Side-chain replacements in a minibinder for NicS

A serine near the end of a helix, with small hydrophobic residues on one side and arginines on the other, marked the modelled binding site on NicS, an HTH-type transcriptional repressor from Burkholderiales. All structures and changes in binding described here were predicted by computation, and none was checked by measurement.

Target sequence: MPATPKASTAETPAPKAPRTPRKTDGREAILRAAERLFAEHGFEGCSLRAVADLAKVNQGMIHYFFKSKDALFLETYMRGGQPLVDERMRLLDAEEALQDGRPIGLERLIEIFLTPAVALALSGARGRNFLRMQAHLQLDGTRFGSKLRSSLYDDSSRRLVRAFARSLPGLSQEQVAWRFIFVLGTYQYVLADTGRLEVISDGASNGREFDKALREMIPFLAAGMRAAGPA

Starting binder, 88 residues: MLKKILDFVESQGFEKVTSNVAKKKKGDDTLYIRAMVLKLFVGISLSHTEDPEDFEPAAVVPVTDDKEKVLQTVKEQLQMIIDYWESQ

The predicted pose of the binder on its target:
């Protein structure tokens, strides 16, 4: 991981401080437990006692390392979220360089936006847990949730909306922003894997074929983004 | 393309574990590298344990018609990852 990936390494580790004595392993155990429980229950549905029980630590250790549930959630979320944003921007940078000032094609923009999230889903449980936390966060109307979304996503989202607008010159900026929100809702629901696809397809597909999900979403979202606006 | 990716990782001193995973030990750390060659992209994921559920993505390389360029880009991303890890 070059310093450029900022992070998080897969973090190795967020390039972490050198390995430390056993009590810093307790910090990692708390983060791993929080990741699972926040993914399963969301911020509000997860208690620090449940985190402590799963991590096999006492609750005082959580307060020692993180101070609050808010701080624990923030760090847990940012471990997955910052690398996702960074990879999207890297792919977007590379594609803009290839286009040499021309607009990026719509299907390509959708692919650039979705592929890092699909890579998370395919990487293992940790990536899937982050995607579930992300889906929960979309419904968090609190000031904390709003601030977290803004600090991590707003700059990259504005850049992406501008890129989409260039590939869709017949749409207003407002229309493109609406359709970008539709893209967000679609992929976050699909990759959160709630089990609904397996039920409604009567077992023909399960919700964990994320490579296929990427291939299915791109043409669907492209058609939607090209659709005529409401009269 | 998967074999060429794993051969490159092996050339950097990694030991193949499976057809798509290789590892290298450095001190008390072990880095696992997993490559997945998918229709639309090549994914590189990393782990410090052999548990397949502990991997995290490290790089995504879009697949284009120019397979030689795709492979070159994958090798460049891998080199950056390995050099960073070796420097720790």
């Amino acid at each position: 991981m070059p310093a450029t990936p900022k992070a998080s390494t897969a973090e190795t580790p967020a390039p972490k401080a050198p390995r430390t004595p056993r009590k810093t392993d307790g910090r990692e155990a708390i983060l791993r437990a929080a990741e699972r429980l926040f993914a399963e229950h969301g911020f509000e549905g997860c208690s620090l006692r449940a985190v402590a029980d799963l991590a096999k630590v006492n609750q005082g250790m959580i307060h020692y390392f993180f101070k609050s549930k808010d701080a624990l959630f923030l760090e847990t979320y940012m471990r997955g979220g910052q690398p996702l944003v960074d990879e999207r921007m890297r792919l977007l940078d590379a594609e803009e360089a290839l286009q040499d000032g021309r607009p990026i094609g719509l299907e390509r923009l959708i692919e650039i936006f979705l592929t890092p999230a699909v890579a998370l889903a395919l990487s293992g449980a940790r990536g899937r847990n982050f995607l579930r936390m992300q889906a929960h966060l979309q419904l968090d109307g609190t000031r904390f949730g709003s601030k977290l979304r803004s600090s991590l996503y707003d700059d990259s989202s504005r850049r992406l909306v501008r890129a989409f607008a260039r590939s869709l010159p017949g749409l207003s900026q407002e229309q493109v922003a609406w359709r970008f929100i539709f893209v967000l809702g679609t992929y976050q629901y699909v990759l959160a894997d709630t089990g609904r696809l397996e039920v409604i397809s009567d077992g023909a597909s399960n919700g964990r074929e994320f490579d296929k999900a990427l291939r299915e979403m791109i043409p669907f979202l492209a058609a939607g983004m090209r659709a005529a606006g409401p009269a | 393309m998967l074999k060429k990716i794993l051969d490159f990782v092996e050339s950097q001193g990694f030991e193949k574990v499976t057809s798509n995973v290789a590892k290298k030990k450095k001190g008390d750390d072990t880095l696992y590298i997993r490559a997945m060659v998918l229709k639309l992209f090549v994914g590189i994921s990393l782990s410090h344990t052999e548990d397949p559920e502990d991997f995290e993505p490290a790089a995504v390389v879009p697949v284009t018609d120019d397979k030689e360029k795709v492979l070159q880009t994958v090798k460049e991303q891998l080199q950056m990852i390995i050099d960073y890890w070796e420097s720790q």

That serine was target S123. Each variant was compared with the reference, meaning the best design so far, beginning with the starting binder. All replacements were in the binder.

1. M80I changed a methionine in the second helix that lay against target P2. It was predicted to be neutral and was not kept. I80 only grazed target P15, and binder D28 gained a salt bridge to target R22. These contacts near the target's N-terminus apparently mattered little.

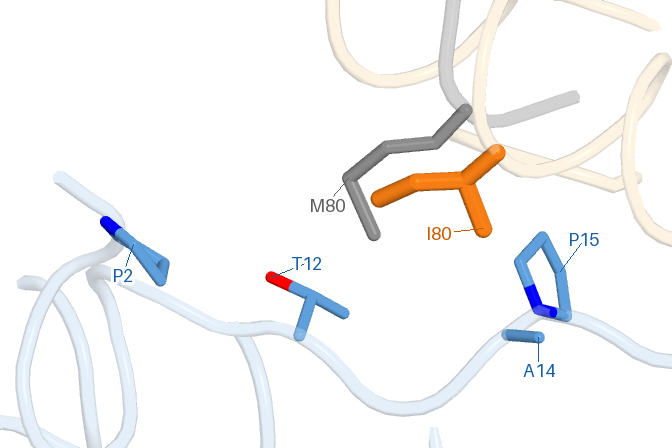
M80I near target P2, T12, A14 and P15, with the old side chain gray, the new one orange and target residues blue. Dashes in these pictures mark polar contacts in a single prediction; the description keeps to bonds found in a majority of the models.

2. V60T altered a fifth-strand valine that touched target E87, L91 and T115 and hydrogen-bonded through its backbone to E87 and R90. The variant ranked better and became the reference. In a shifted pose, T60 kept the backbone bonds and the T115 contact and added a hydrogen bond to E87. Threonine resembles valine in shape, and its hydroxyl probably suited the acidic neighbor.

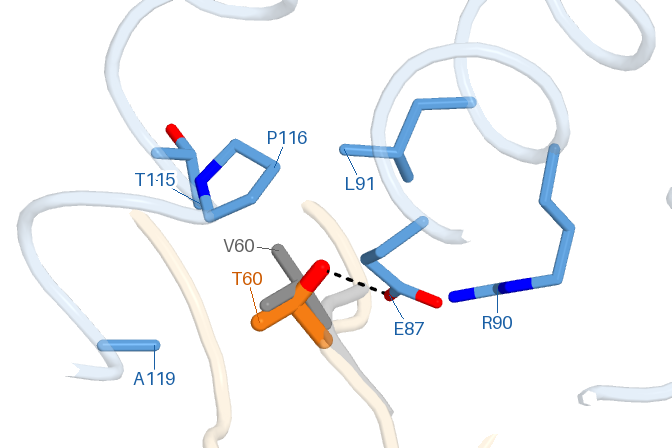
V60T among target E87, R90, L91 and T115.

3. E53M/F55K changed two loop residues. E53 had hydrogen-bonded to target A125 and formed a salt bridge with R128, while the F55 backbone bonded to target S123. The pair ranked far worse and was dropped. No reliable complex emerged. Removing an acid and adding a lysine near target arginines may have been unfavorable, but the two effects could not be separated.

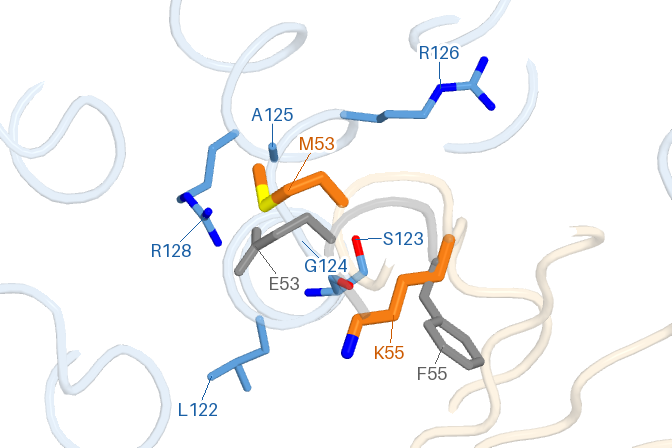
E53M/F55K laid onto the reference pose, near target S123, A125, R126 and R128.

4. L38Q/T60V replaced a loop leucine resting on target D211 and reverted the threonine bonded to target E87. This was predicted to be strongly deleterious, and the reference stood. The binder could not be placed with confidence. Since valine had been workable in the starting design, suspicion fell on the polar glutamine.

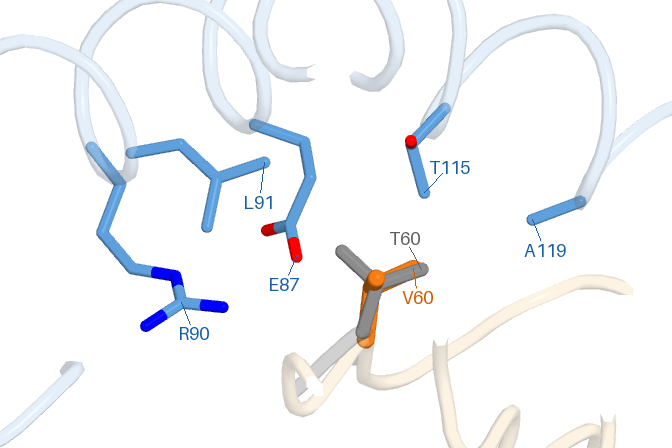
T60V beside target E87, R90, L91 and T115.

5. G43L added a side chain to the fourth strand, where glycine had made no consistent target contact. The modelled interface improved greatly, and L43 was carried forward. The leucine packed against target A119 and L122, probably filling a gap over this hydrophobic patch. Binder S45 also gained a hydrogen bond to target S123, while binder F41 lost its contact with A119.

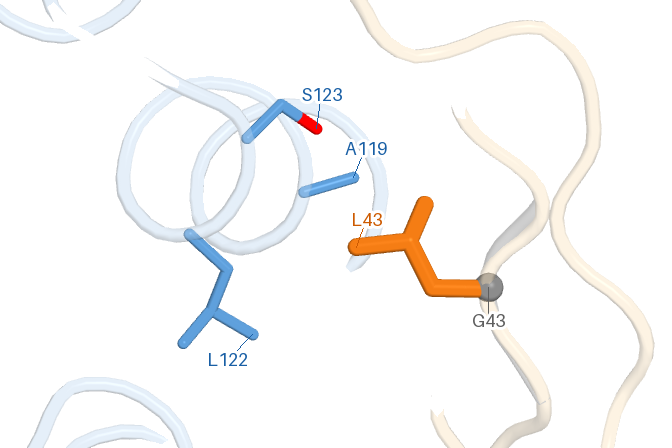
G43L with target A119, L122 and S123, the old binder laid onto the new pose.

6. F55N replaced a loop phenylalanine that now only brushed target S123 and G124. The variant ranked far worse and was discarded. N55 lay against S123, but binder E56 lost its packing on target R126. The ring may have supported the local shape in a way that its sparse contacts did not reveal.

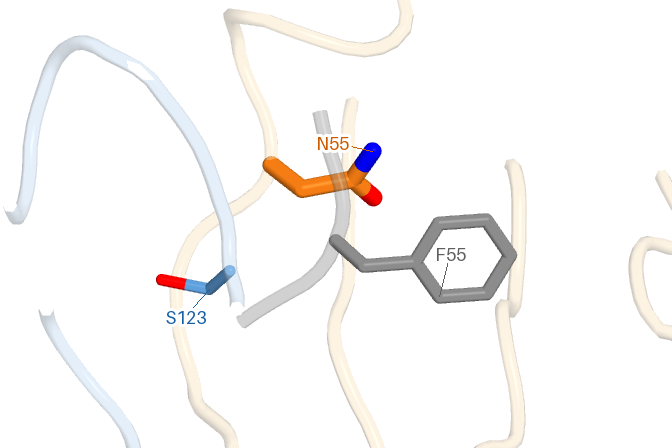
F55N next to target S123.

7. E56L/A58G changed two fifth-strand residues. E56 had packed against target R126 and formed a salt bridge with it, whereas A58 had no regular partner. The pair was predicted to be beneficial and became the reference. L56 still leaned on R126, and G58 made no steady contact. The salt bridge thus seemed dispensable, although neither replacement could be credited alone.

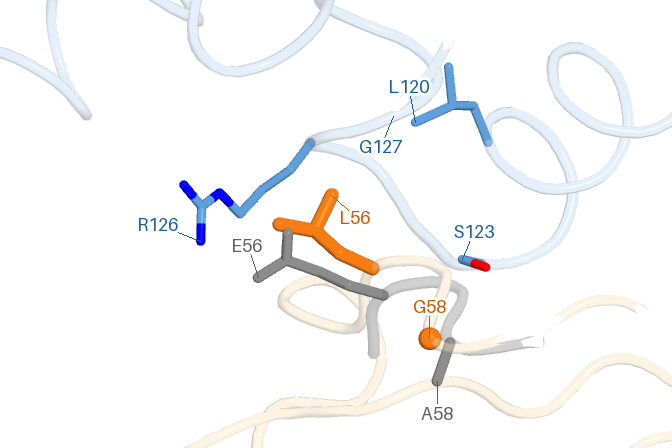
E56L/A58G near target L120, S123, R126 and G127.

8. D28S removed a charge from a loop position with no lasting target contact. The ranking hardly moved, so the reference stayed. The serine found no partner either, consistent with a position outside the main interface.

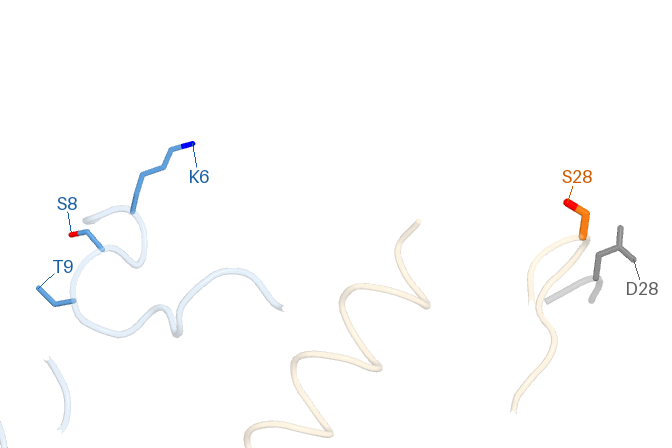
D28S with target K6, S8 and T9.

9. E53F put an aromatic ring in place of the glutamate that engaged target A125 and R128. The modelled interface deteriorated sharply, and E53 was retained. In a shifted pose, F53 preserved the packing and the backbone-to-backbone bond with A125, but lost the side-chain hydrogen bond to A125 and the salt bridge to R128. The carboxylate was therefore probably what this position needed.

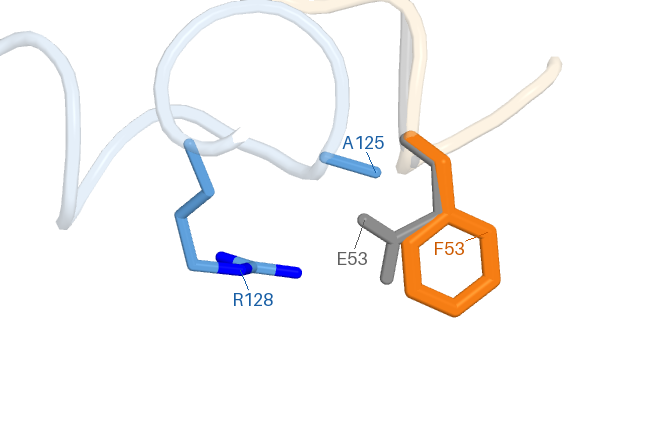
E53F with target A125 and R128, the old binder laid onto the new pose.

10. L2E/A59G changed a first-helix leucine without steady target contact and a fifth-strand alanine that grazed target E87. The pair was predicted to be neutral and was not adopted. The pose moved, but E2 gained no partner and G59 still only grazed E87, suggesting that neither position contributed much.

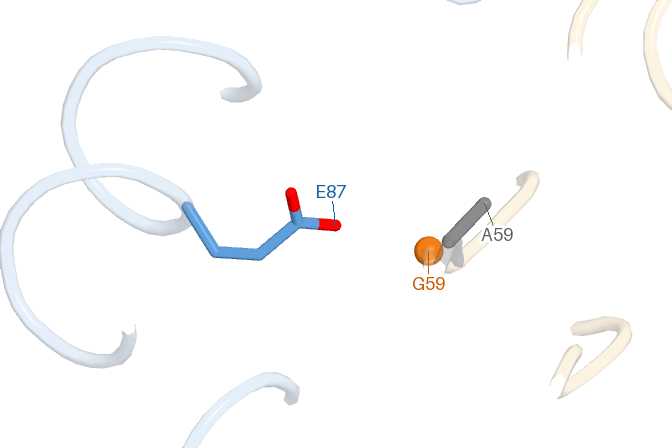
A59G beside target E87, the old binder laid onto the new pose.

11. L38A/E53M shortened the leucine on target D211 and replaced the glutamate bonded to target A125 and R128. The variant ranked far worse and was set aside. It yielded no trustworthy pose. Loss of the carboxylate fitted the E53F result, although the smaller side chain at position 38 may also have contributed.

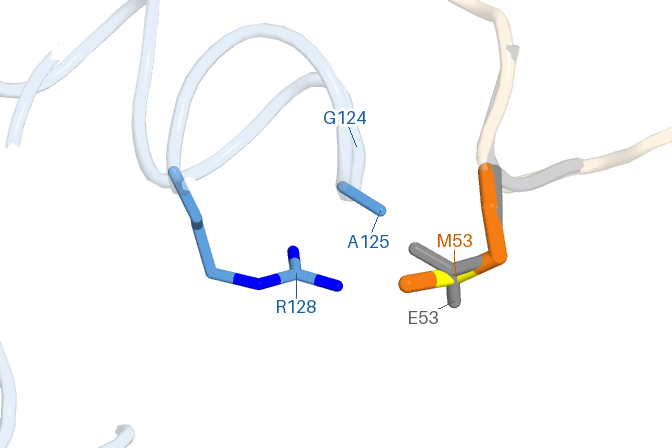
E53M laid onto the reference pose, near target G124, A125 and R128.

12. A35V/Q77R altered a third-strand alanine with no stable target contact and a second-helix glutamine that lightly touched target R90. It ranked level with the reference, which was kept. The pose shifted, V35 remained without a partner, and R77 lay against R90. Added packing and repulsion between like charges may have offset each other.

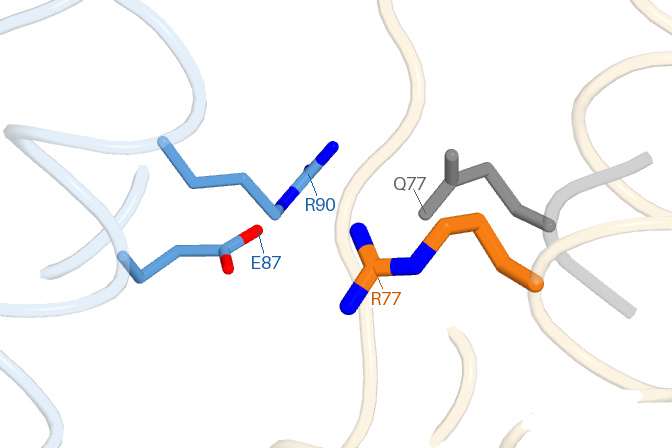
Q77R near target E87 and R90.

13. L40A/P52I changed two loop residues, a leucine packed against target L214 and R215 and a proline skimming target S123 and G124. The pair was predicted to be deleterious and was dropped. In the shifted pose, A40 scarcely reached target E111 and L214, while I52 made the same light contacts as proline. Lost packing at position 40 was a plausible cause, but so was loss of the proline's rigidity.

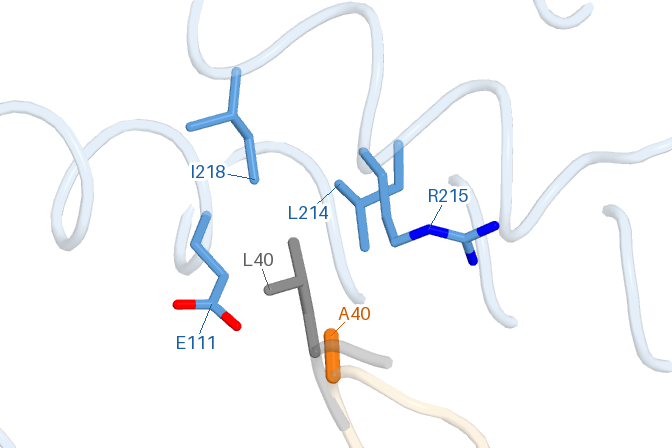
L40A among target E111, L214, R215 and I218.

14. G27I/L56F replaced a loop glycine lacking a regular target partner and the leucine on target R126. The modelled interface neither improved nor deteriorated appreciably, and the reference stood. The pose shifted and F56 reached target P83 and L120 as well as R126, while I27 made no steady contact. The contacts did not explain why broader packing brought no gain.

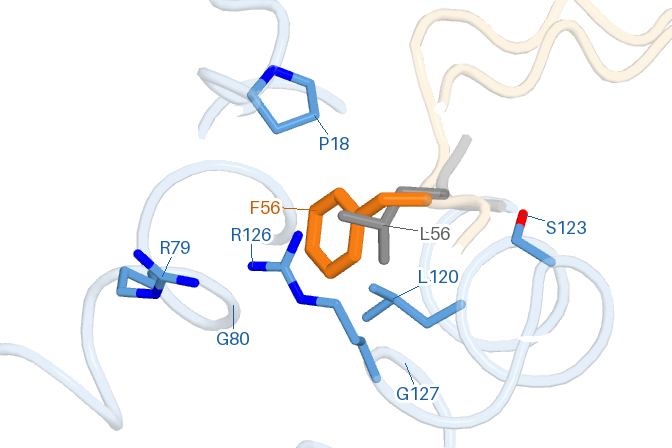
L56F with target L120, S123, R126 and G127.

15. P57Y enlarged a fifth-strand proline nestled against target A119, L120 and S123. The variant ranked far worse and was rejected. Y57 nevertheless touched target E87, A119 and L120 and hydrogen-bonded to the P83 backbone, while its own backbone bonded to S123. Binder H48 also met target P21. These gains did not account for the result, and proline's compact shape or constrained backbone may have mattered more.

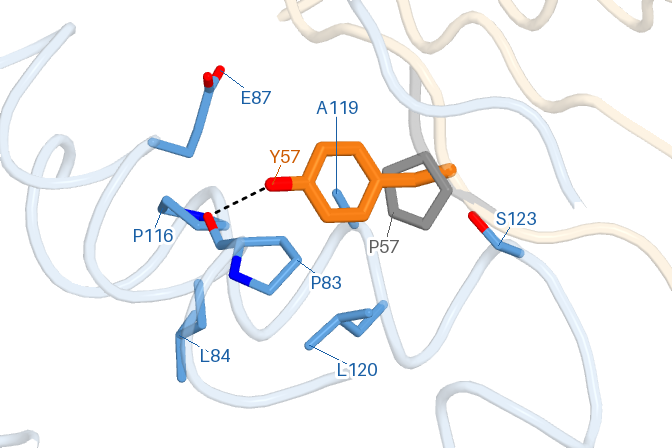
P57Y among target P83, E87, A119, L120 and S123.

16. L40K introduced a charge at the loop leucine lying on target L214 and R215. It was predicted to be neutral and was not carried forward. Despite a shift in pose, K40 packed against both residues. Lysine's long aliphatic stem probably stood in for leucine in a way that alanine could not.

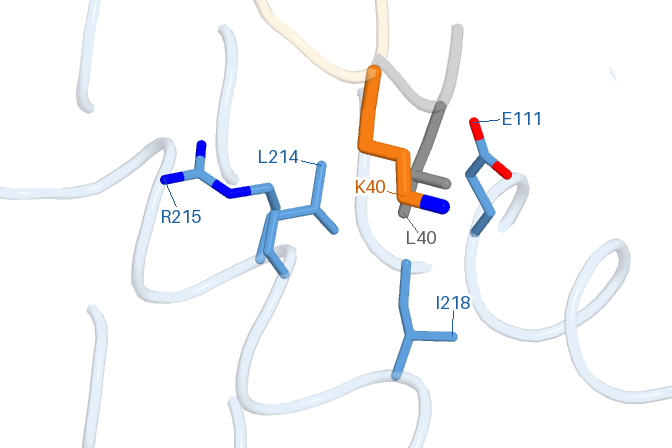
L40K among target E111, L214, R215 and I218.

The best design was variant 7, which carried G43L/E56L/A58G/V60T. It ranked far better than the starting binder, and its interface was predicted with confidence.

Final sequence: MLKKILDFVESQGFEKVTSNVAKKKKGDDTLYIRAMVLKLFVLISLSHTEDPEDFLPGATVPVTDDKEKVLQTVKEQLQMIIDYWESQ

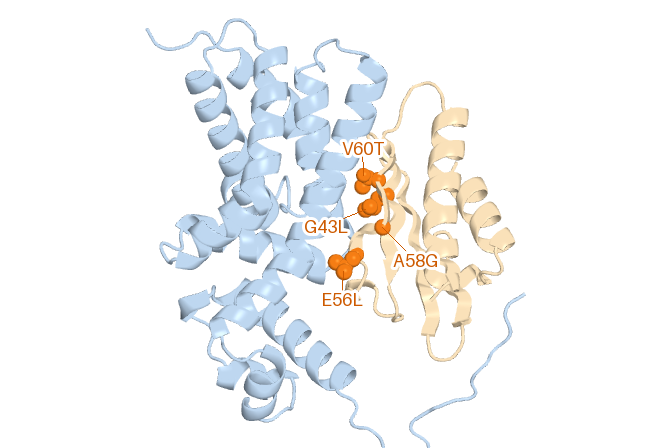
The final complex, with the target pale blue, the binder pale orange and side chains that differ from the start as orange spheres.

The predictions favored a binder that covered the helical surface leading to target S123 with nonpolar side chains: L43 on target A119 and L122, the compact P57 on target A119, L120 and S123, and F41, which was never varied, on target T115, V118 and L214. Around this patch, they favored a glutamate at binder position 53 for target A125 and R128, and a threonine at 60 for target E87. Binder position 40 seemed to need enough length to pack on target L214 and R215, with leucine or lysine serving, and position 56 accepted leucine or phenylalanine against target R126.

The predictions argued against removing the binder's carboxylate at 53, exchanging F55 for a small polar residue, or putting a bulky aromatic in place of P57. Binder L38 also seemed best retained, although it was only ever changed alongside another residue.